An arginine on a strand of the target, a conjugal transfer protein from an Anaerolineae bacterium, meets three heavy-chain residues of the starting antibody Fv. All structures and effects described here are computed, and none has been confirmed by experiment.

Target: MYSTKCSSCSQPITLKTEEIREAVAEAEAQNFTHYQMPCPKCRRPVKIPVKLLKLKLPRQTSEPASEPGSESK

Starting design: VH: QVQLVQSGAEVVKPGASVKVSCKASGYTSSLYVIHWVRQAPGQGLEWIGSIDVKYSDTNYAQKFQGRATLTVDTSISTAYMELSRLRSDDTAVYYCTRTDSPTGNDMAVWGKGTTVTVSS VL: DIVMTQTPLSLSVTPGQPASISCKSSQSLLDSDGDNYLSWYLQKPGQSPQSLIYKASNRASGVPDRFSGSGSGTDFTLKISRVEAEDVGVYYCGQSFSVTYTFGSGTKVEIK

A model of the two together, with the target as the first chain:
């Protein structure tokens, strides 16, 4: 769970884990440091640092990334 | 790649209502807003309203307040626009369009449109 | 509502020549976050509108770099550095500064 407020209208916003994973994945695919979602009330972009979203993710690695390539460099 | 698939053309009588659907297909974040925009024959674009998909919060243009109703069914990724008490000047192509959350582009993806014809 | 005024209403352009479209708003579209909530759209003949520019100067995905947007506050410009046959259509500006969105009346671009 990640919670914040819209900086323009103070609308509370809560993101669940699935939403956080999706936001981080989309932002990182394009090398964005911030994720932008529309405020549900005023539509103004709510800008969330990707670093803060990542802190709320569980360490969900179903398999350690122990491929030979990751070790050789 | 997100696509917006709209329901088919409608022919309705004055005084009736119409309900147009807009289904999101392909993968994306669930954090978006759907806007509805119409275009009468030979005319420009006219904004009807918007709905936030996560919380179902709505906004309407004053002209459509009380006649337009925006809803969403998240279980099938589908937004709806209902317009009541139809008049001949409601004849238009009705578009849905959505935000792209990573960039903040408000109307990044557009449906193909649904033609609504109000005829006696 | 914020009134959006586009000029000209139509353009006839020789292929390869530049084109410029103006959009003026009745209120400033510049927010305290430093962004201008002004977008440009192209509607090609027989198609739905497509996003060209958002937040005044950012090209939408897949839009060629011959399209550029500029301006701030109430005065905005869309430029096409070299008009091509595929650029024919109606160009609209639209504002998202208010919760009540509005569009300009459109500028028809034709090849002469």

The prefixes H: and L: mark the binder's heavy and light chains, and unprefixed residues belong to the target. Numbering runs sequentially along each chain.

In round 1, the binder is altered by H:P102S+L:Y37L. The proline rests against E26, F32 and Y35, and the tyrosine against R44 and P45. The predicted grip loosens greatly. The serine no longer reaches Y35, and although the leucine keeps both neighbours, L:D31 loses its salt bridge to R44. Either loss may contribute.

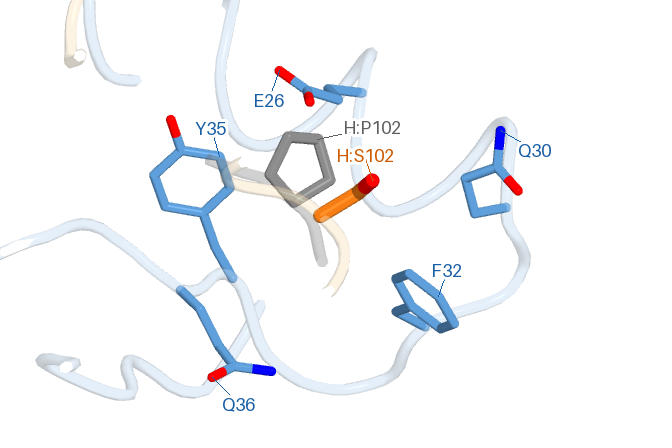
H:P102S is shown near E26, F32 and Y35, with the old side chain gray, the new one orange and target residues blue. Throughout, dashed lines are the polar contacts of just the one model drawn; only those that persist from model to model count as bonds in the text.

Round 2 tries H:Y55W+L:D33W. The tyrosine touches P40 and hydrogen-bonds to the T14 backbone, while the aspartate pairs with K47. The interface is expected to become much weaker. The variant cannot be placed reliably on the target, perhaps because of added bulk or the lost charge pair.

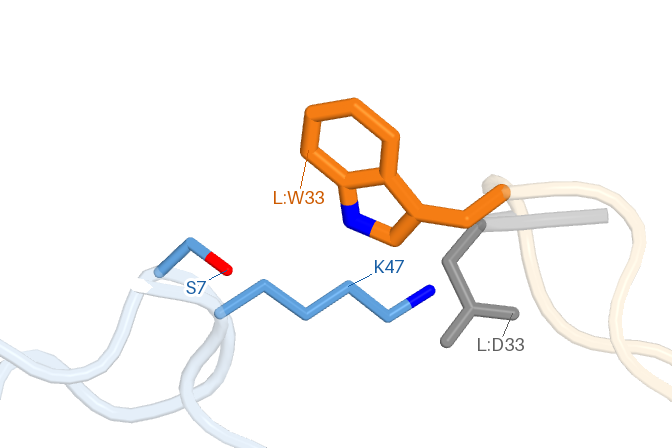
L:D33W is overlaid on the earlier pose near S7 and K47.

Round 3 brings H:D57M, replacing an aspartate that touches P40 and holds R43 by a salt bridge and a backbone hydrogen bond. The mutation is predicted to be binding-neutral. Methionine lies against P38 and R43, so nonpolar contact may offset the lost polar bonds.

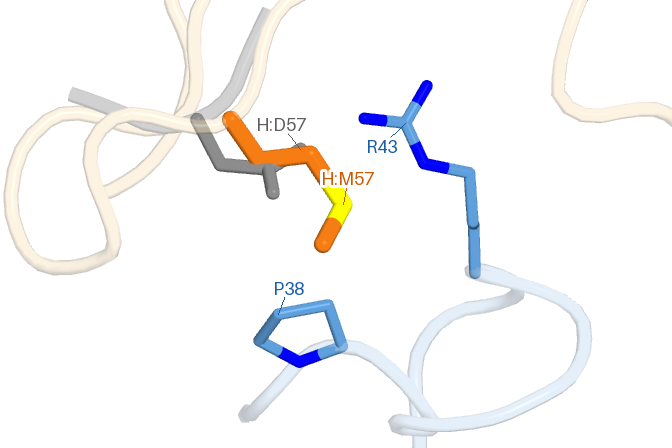
H:D57M appears with P38 and R43, the old binder overlaid on the new pose.

In round 4, H:V33L enlarges a side chain that contacts P38 and R43. Computed affinity stands about level with that of the running best. Leucine keeps both contacts. H:D52 gains a salt bridge to R43 while some packing on P40 disappears, and such shifts may cancel.

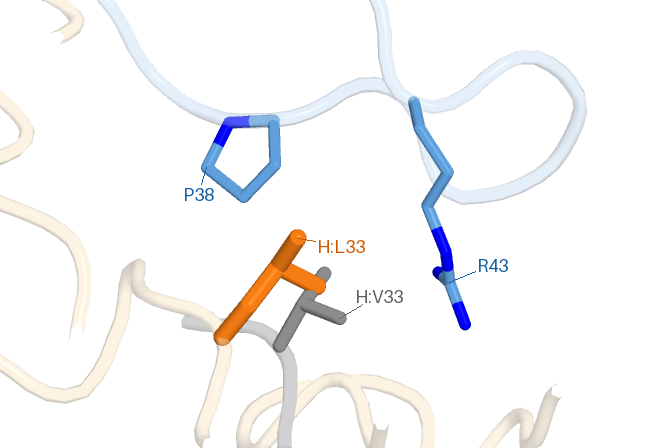
H:V33L is shown beside P38 and R43.

Round 5 combines H:S29I+H:V33W, changing the same valine and a serine that hydrogen-bonds to Y35. Modelled binding strength seems far lower than for the running best. No dependable pose emerges. Tryptophan may overfill a space that accepts leucine, though the lost hydroxyl could also matter.

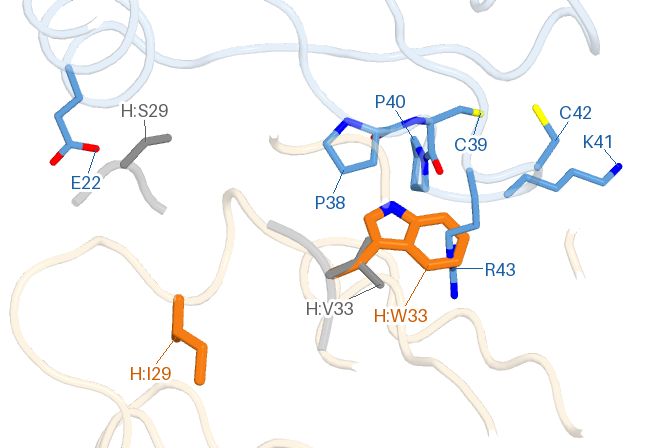
H:S29I+H:V33W is overlaid on the earlier pose near E22, P38 and R43.

Round 6 tests H:Y32L+H:S101V. The tyrosine grazes P38, and the serine touches Y35 while its backbone bonds to that of Q36. The prediction reads as a large loss for binding. The binder's placement becomes uncertain. Branched valine might disturb the backbone pairing, but neither mutation is isolated.

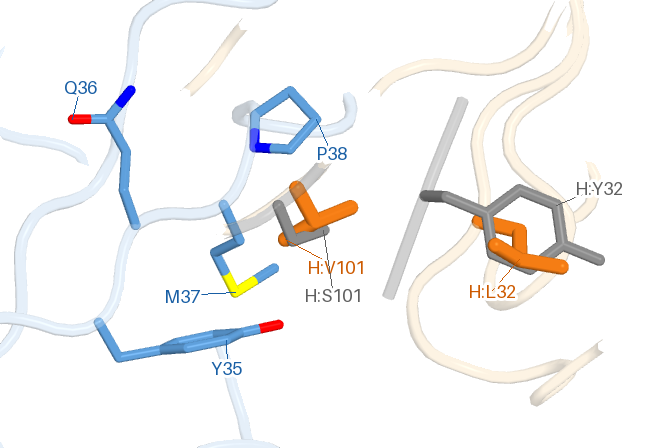
H:Y32L+H:S101V appears with Y35, Q36, M37 and P38.

In round 7, the binder is altered by H:K54Y+L:Y37W. The lysine forms a salt bridge with E19 and a hydrogen bond to the T14 backbone, and the tyrosine lies on R44 and P45. The modelled grip loosens sharply. With no trustworthy structure, either mutation could be responsible.

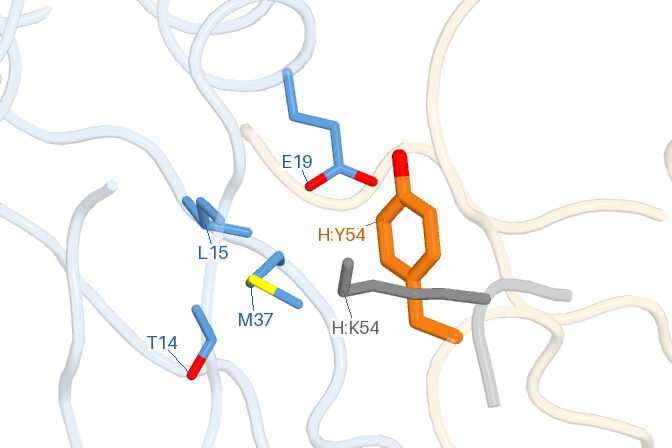
H:K54Y is overlaid on the earlier pose near T14, L15 and E19.

Round 8 applies H:K54Y alone, at the same contact with E19 and T14. The interface is predicted to become much weaker. The pose is again unresolved, so this mutation suffices for a large loss, probably because a neutral ring cannot replace a flexible, positive side chain beside E19.

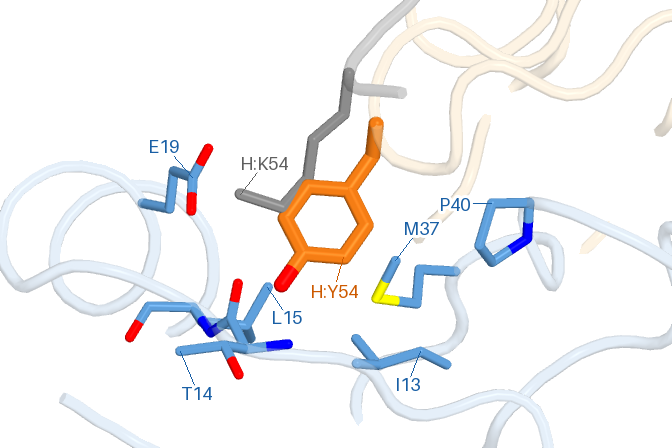
H:K54Y is overlaid on the earlier pose among T14, E19, M37 and P40.

Round 9 introduces H:V33E+L:F97K. The valine adjoins P38 and R43, and the phenylalanine's backbone bonds to R44. The pair severely hinders predicted binding. No reliable contacts can be read, but burying a charge against P38 may cost more than attraction to R43 repays.

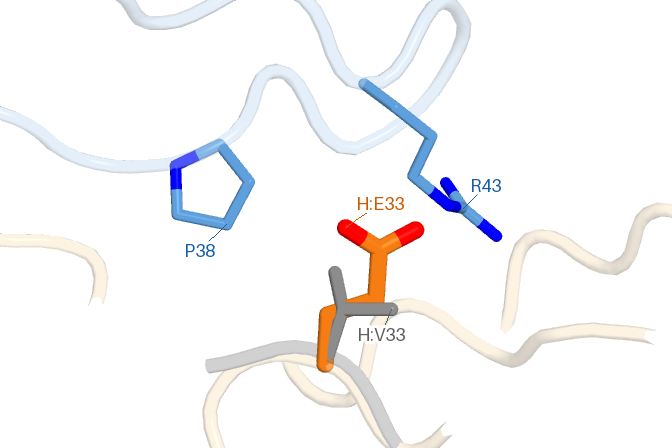
H:V33E is overlaid on the earlier pose beside P38 and R43.

In round 10, H:D57E lengthens the acid that meets P40 and R43. Predicted affinity stands roughly level with that of the running best. Glutamate keeps the P40 contact and the backbone hydrogen bond but loses the salt bridge, which again looks dispensable.

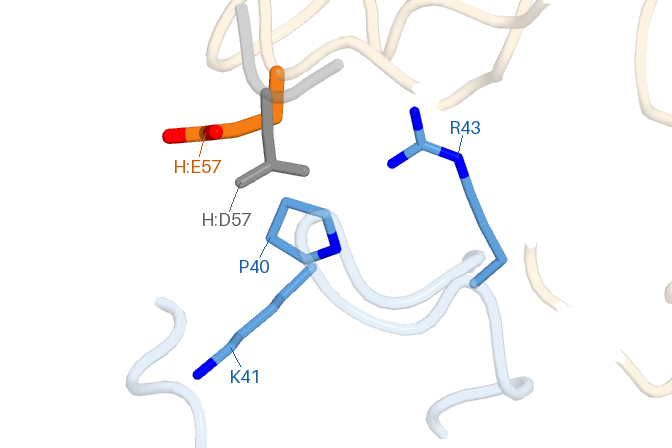
H:D57E is shown with P40, K41 and R43.

Round 11 makes H:K54N+L:Y37Q, changing the lysine at E19 and T14 and the tyrosine at R44 and P45. Computed binding strength seems far below that of the running best. The complex has no settled arrangement. Asparagine plausibly lacks the reach and charge for E19, although glutamine may share the blame.

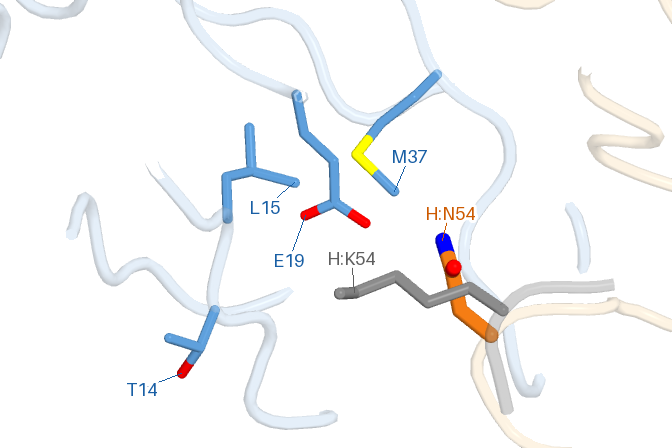
H:K54N is overlaid on the earlier pose near T14, L15 and E19.

Round 12 tries H:T58P+L:V99T, where the threonine brushes R43 and the valine contacts C42. The prediction reads as a gain for binding, and both mutations enter the running best. The new residues keep the same contacts, while H:Y55 loses its bond to T14 and H:D57 loses its P40 contact and R43 salt bridge. The contacts do not explain the gain, though proline might stiffen the loop.

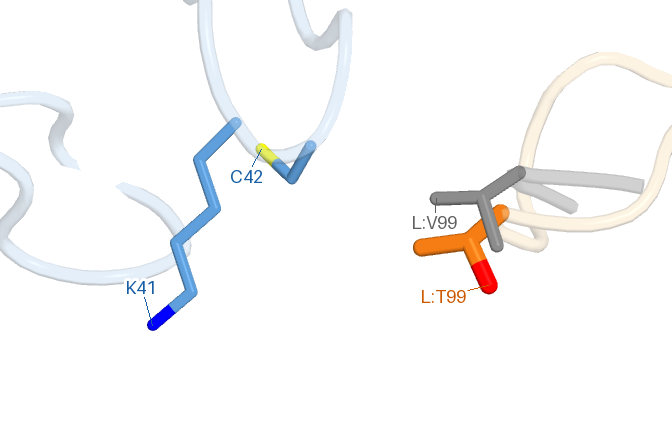
L:V99T appears beside K41 and C42.

In round 13, the binder is altered by H:D57M+H:S101P. The aspartate now offers only a backbone bond to R43, and the serine meets Y35 and the Q36 backbone. The predicted grip tightens, and both mutations are carried forward. The backbone bonds persist, methionine adds packing on P40 and K41, and proline reaches P38. Nearby, H:K54 touches L15, H:T99 touches P38 and H:Y55 regains T14. Better coverage of this largely nonpolar patch is a likely cause, but neither mutation can be credited alone.

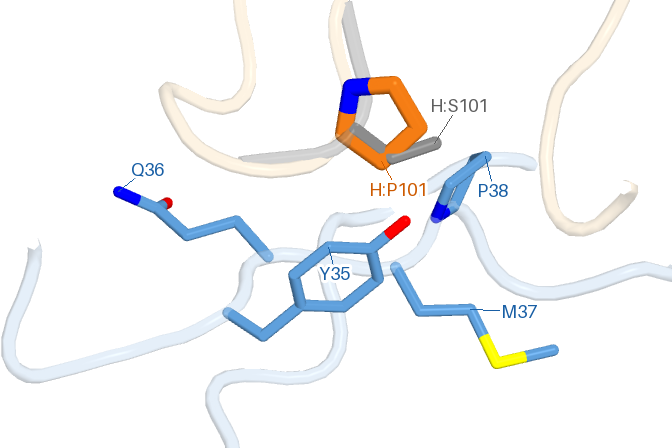
H:S101P is shown with Y35, Q36, M37 and P38.

Round 14 tests H:S50E+H:G104D. The serine bonds to R43 through both backbone and side chain, and the glycine lightly touches Q36 and P45. The interface is expected to become far weaker. No credible pose results, suggesting that at least one site lacks room for a larger, charged residue.

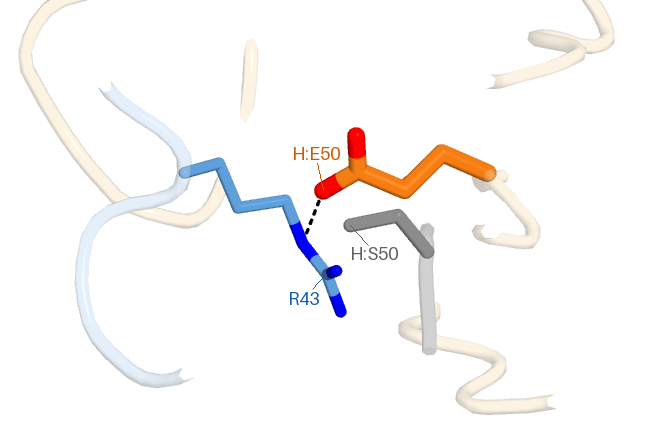
H:S50E appears beside R43.

Round 15 brings H:P101I, replacing the proline that contacts Y35, P38 and the Q36 backbone. The mutation strongly hinders modelled binding. Isoleucine touches Y35, M37 and P38, but the backbone hydrogen bond is gone. Serine and proline both preserve that bond, so it probably matters more than extra hydrophobic bulk.

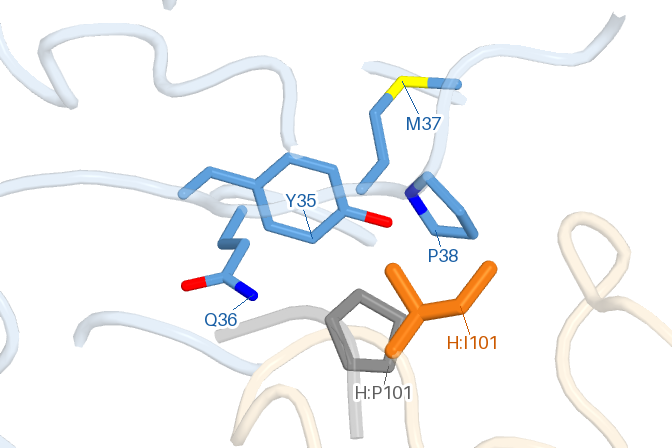
H:P101I is shown with Y35, Q36, M37 and P38.

Round 16 combines H:Y27E+H:T103P. The tyrosine has no consistent target contact at this stage, while the threonine touches F32 and bonds to Q36 through its backbone. Predicted affinity stands far below that of the running best. Glutamate finds no steady partner, proline touches F32 and Q36 without the hydrogen bond, and H:L31 loses L15 and E19. Proline's lack of an amide hydrogen is one possible cause.

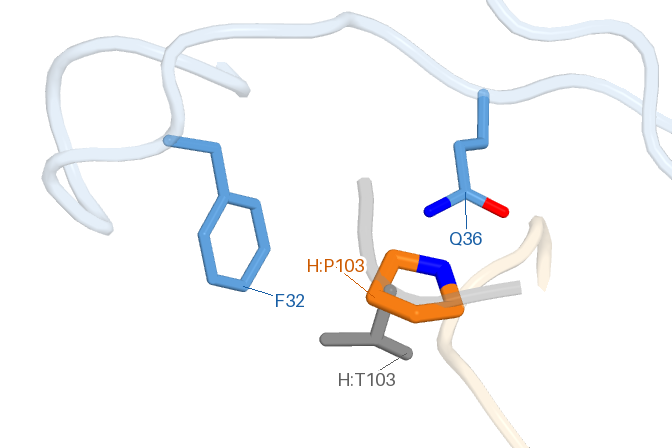
H:T103P appears with F32 and Q36.

In round 17, H:Y32T shrinks the residue that grazes P38. Computed binding strength seems higher than for the running best, and the mutation is kept. Threonine also only skims P38, and H:P101 loses its packing there, so the contacts leave the gain unexplained.

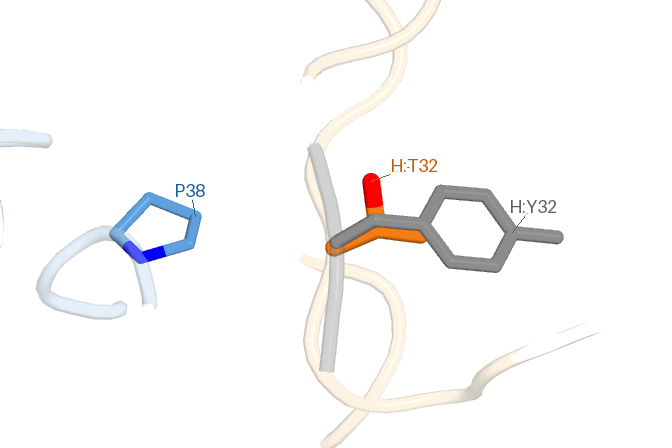
H:Y32T is shown near P38.

Round 18 introduces H:K54Q+H:P58W. The lysine engages T14, L15 and E19, and the proline brushes R43. The prediction reads as a large loss for binding. The pose is unreliable, as with every tested replacement of this lysine, though tryptophan may also disturb the loop.

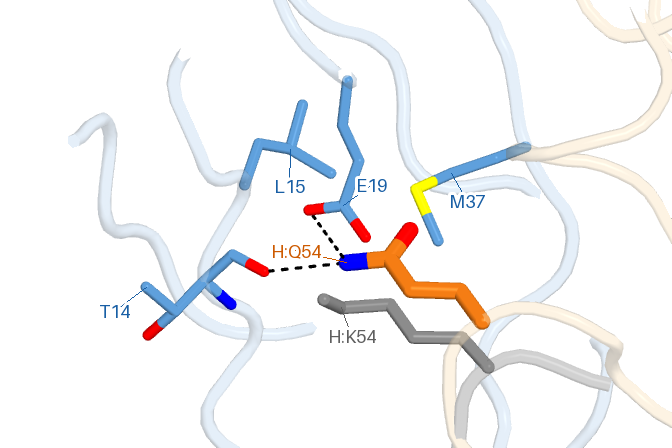
H:K54Q appears with T14, L15, E19 and M37.

The overall best design carries H:Y32T+H:D57M+H:T58P+H:S101P+L:V99T. It is predicted to bind far better than the start, and its interface is modelled with confidence.

Final design: VH: QVQLVQSGAEVVKPGASVKVSCKASGYTSSLTVIHWVRQAPGQGLEWIGSIDVKYSMPNYAQKFQGRATLTVDTSISTAYMELSRLRSDDTAVYYCTRTDPPTGNDMAVWGKGTTVTVSS VL: DIVMTQTPLSLSVTPGQPASISCKSSQSLLDSDGDNYLSWYLQKPGQSPQSLIYKASNRASGVPDRFSGSGSGTDFTLKISRVEAEDVGVYYCGQSFSTTYTFGSGTKVEIK

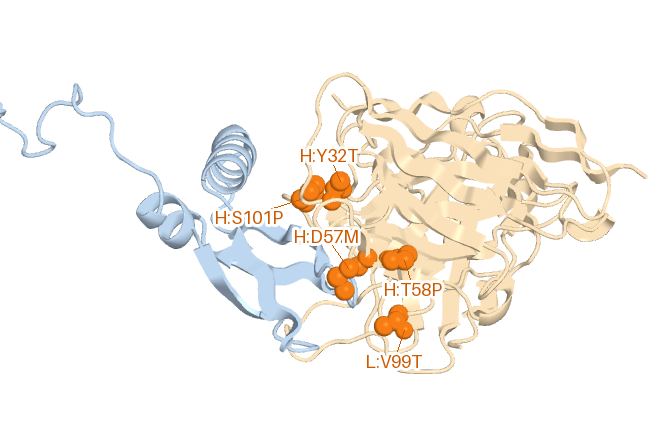
The final complex shows the target in pale blue, the binder in pale orange and side chains that differ from the start as orange spheres.

The predictions favor a binder that matches the target's charges and follows its backbone. Lysine at H:54 serves E19 and T14, while aspartates at L:31, L:33 and L:35 face R44 and K47. Prolines at H:101 and H:102 and threonine at H:103 cover Y35 and F32, with backbone bonds from H:101 and H:103 to Q36. Leucine at H:31 and tyrosines at H:55 and L:37 supply further packing. Around R43, the favored residues are serine at H:50 and valine or leucine at H:33, while H:57 accepts an acid or methionine. At the edge, threonine is preferred to tyrosine at H:32.

The clearest things to avoid are replacing the H:54 lysine and breaking the backbone bonds to Q36. Large or acidic residues at H:33 and H:50 also look unfavorable, although that evidence comes only from paired mutations.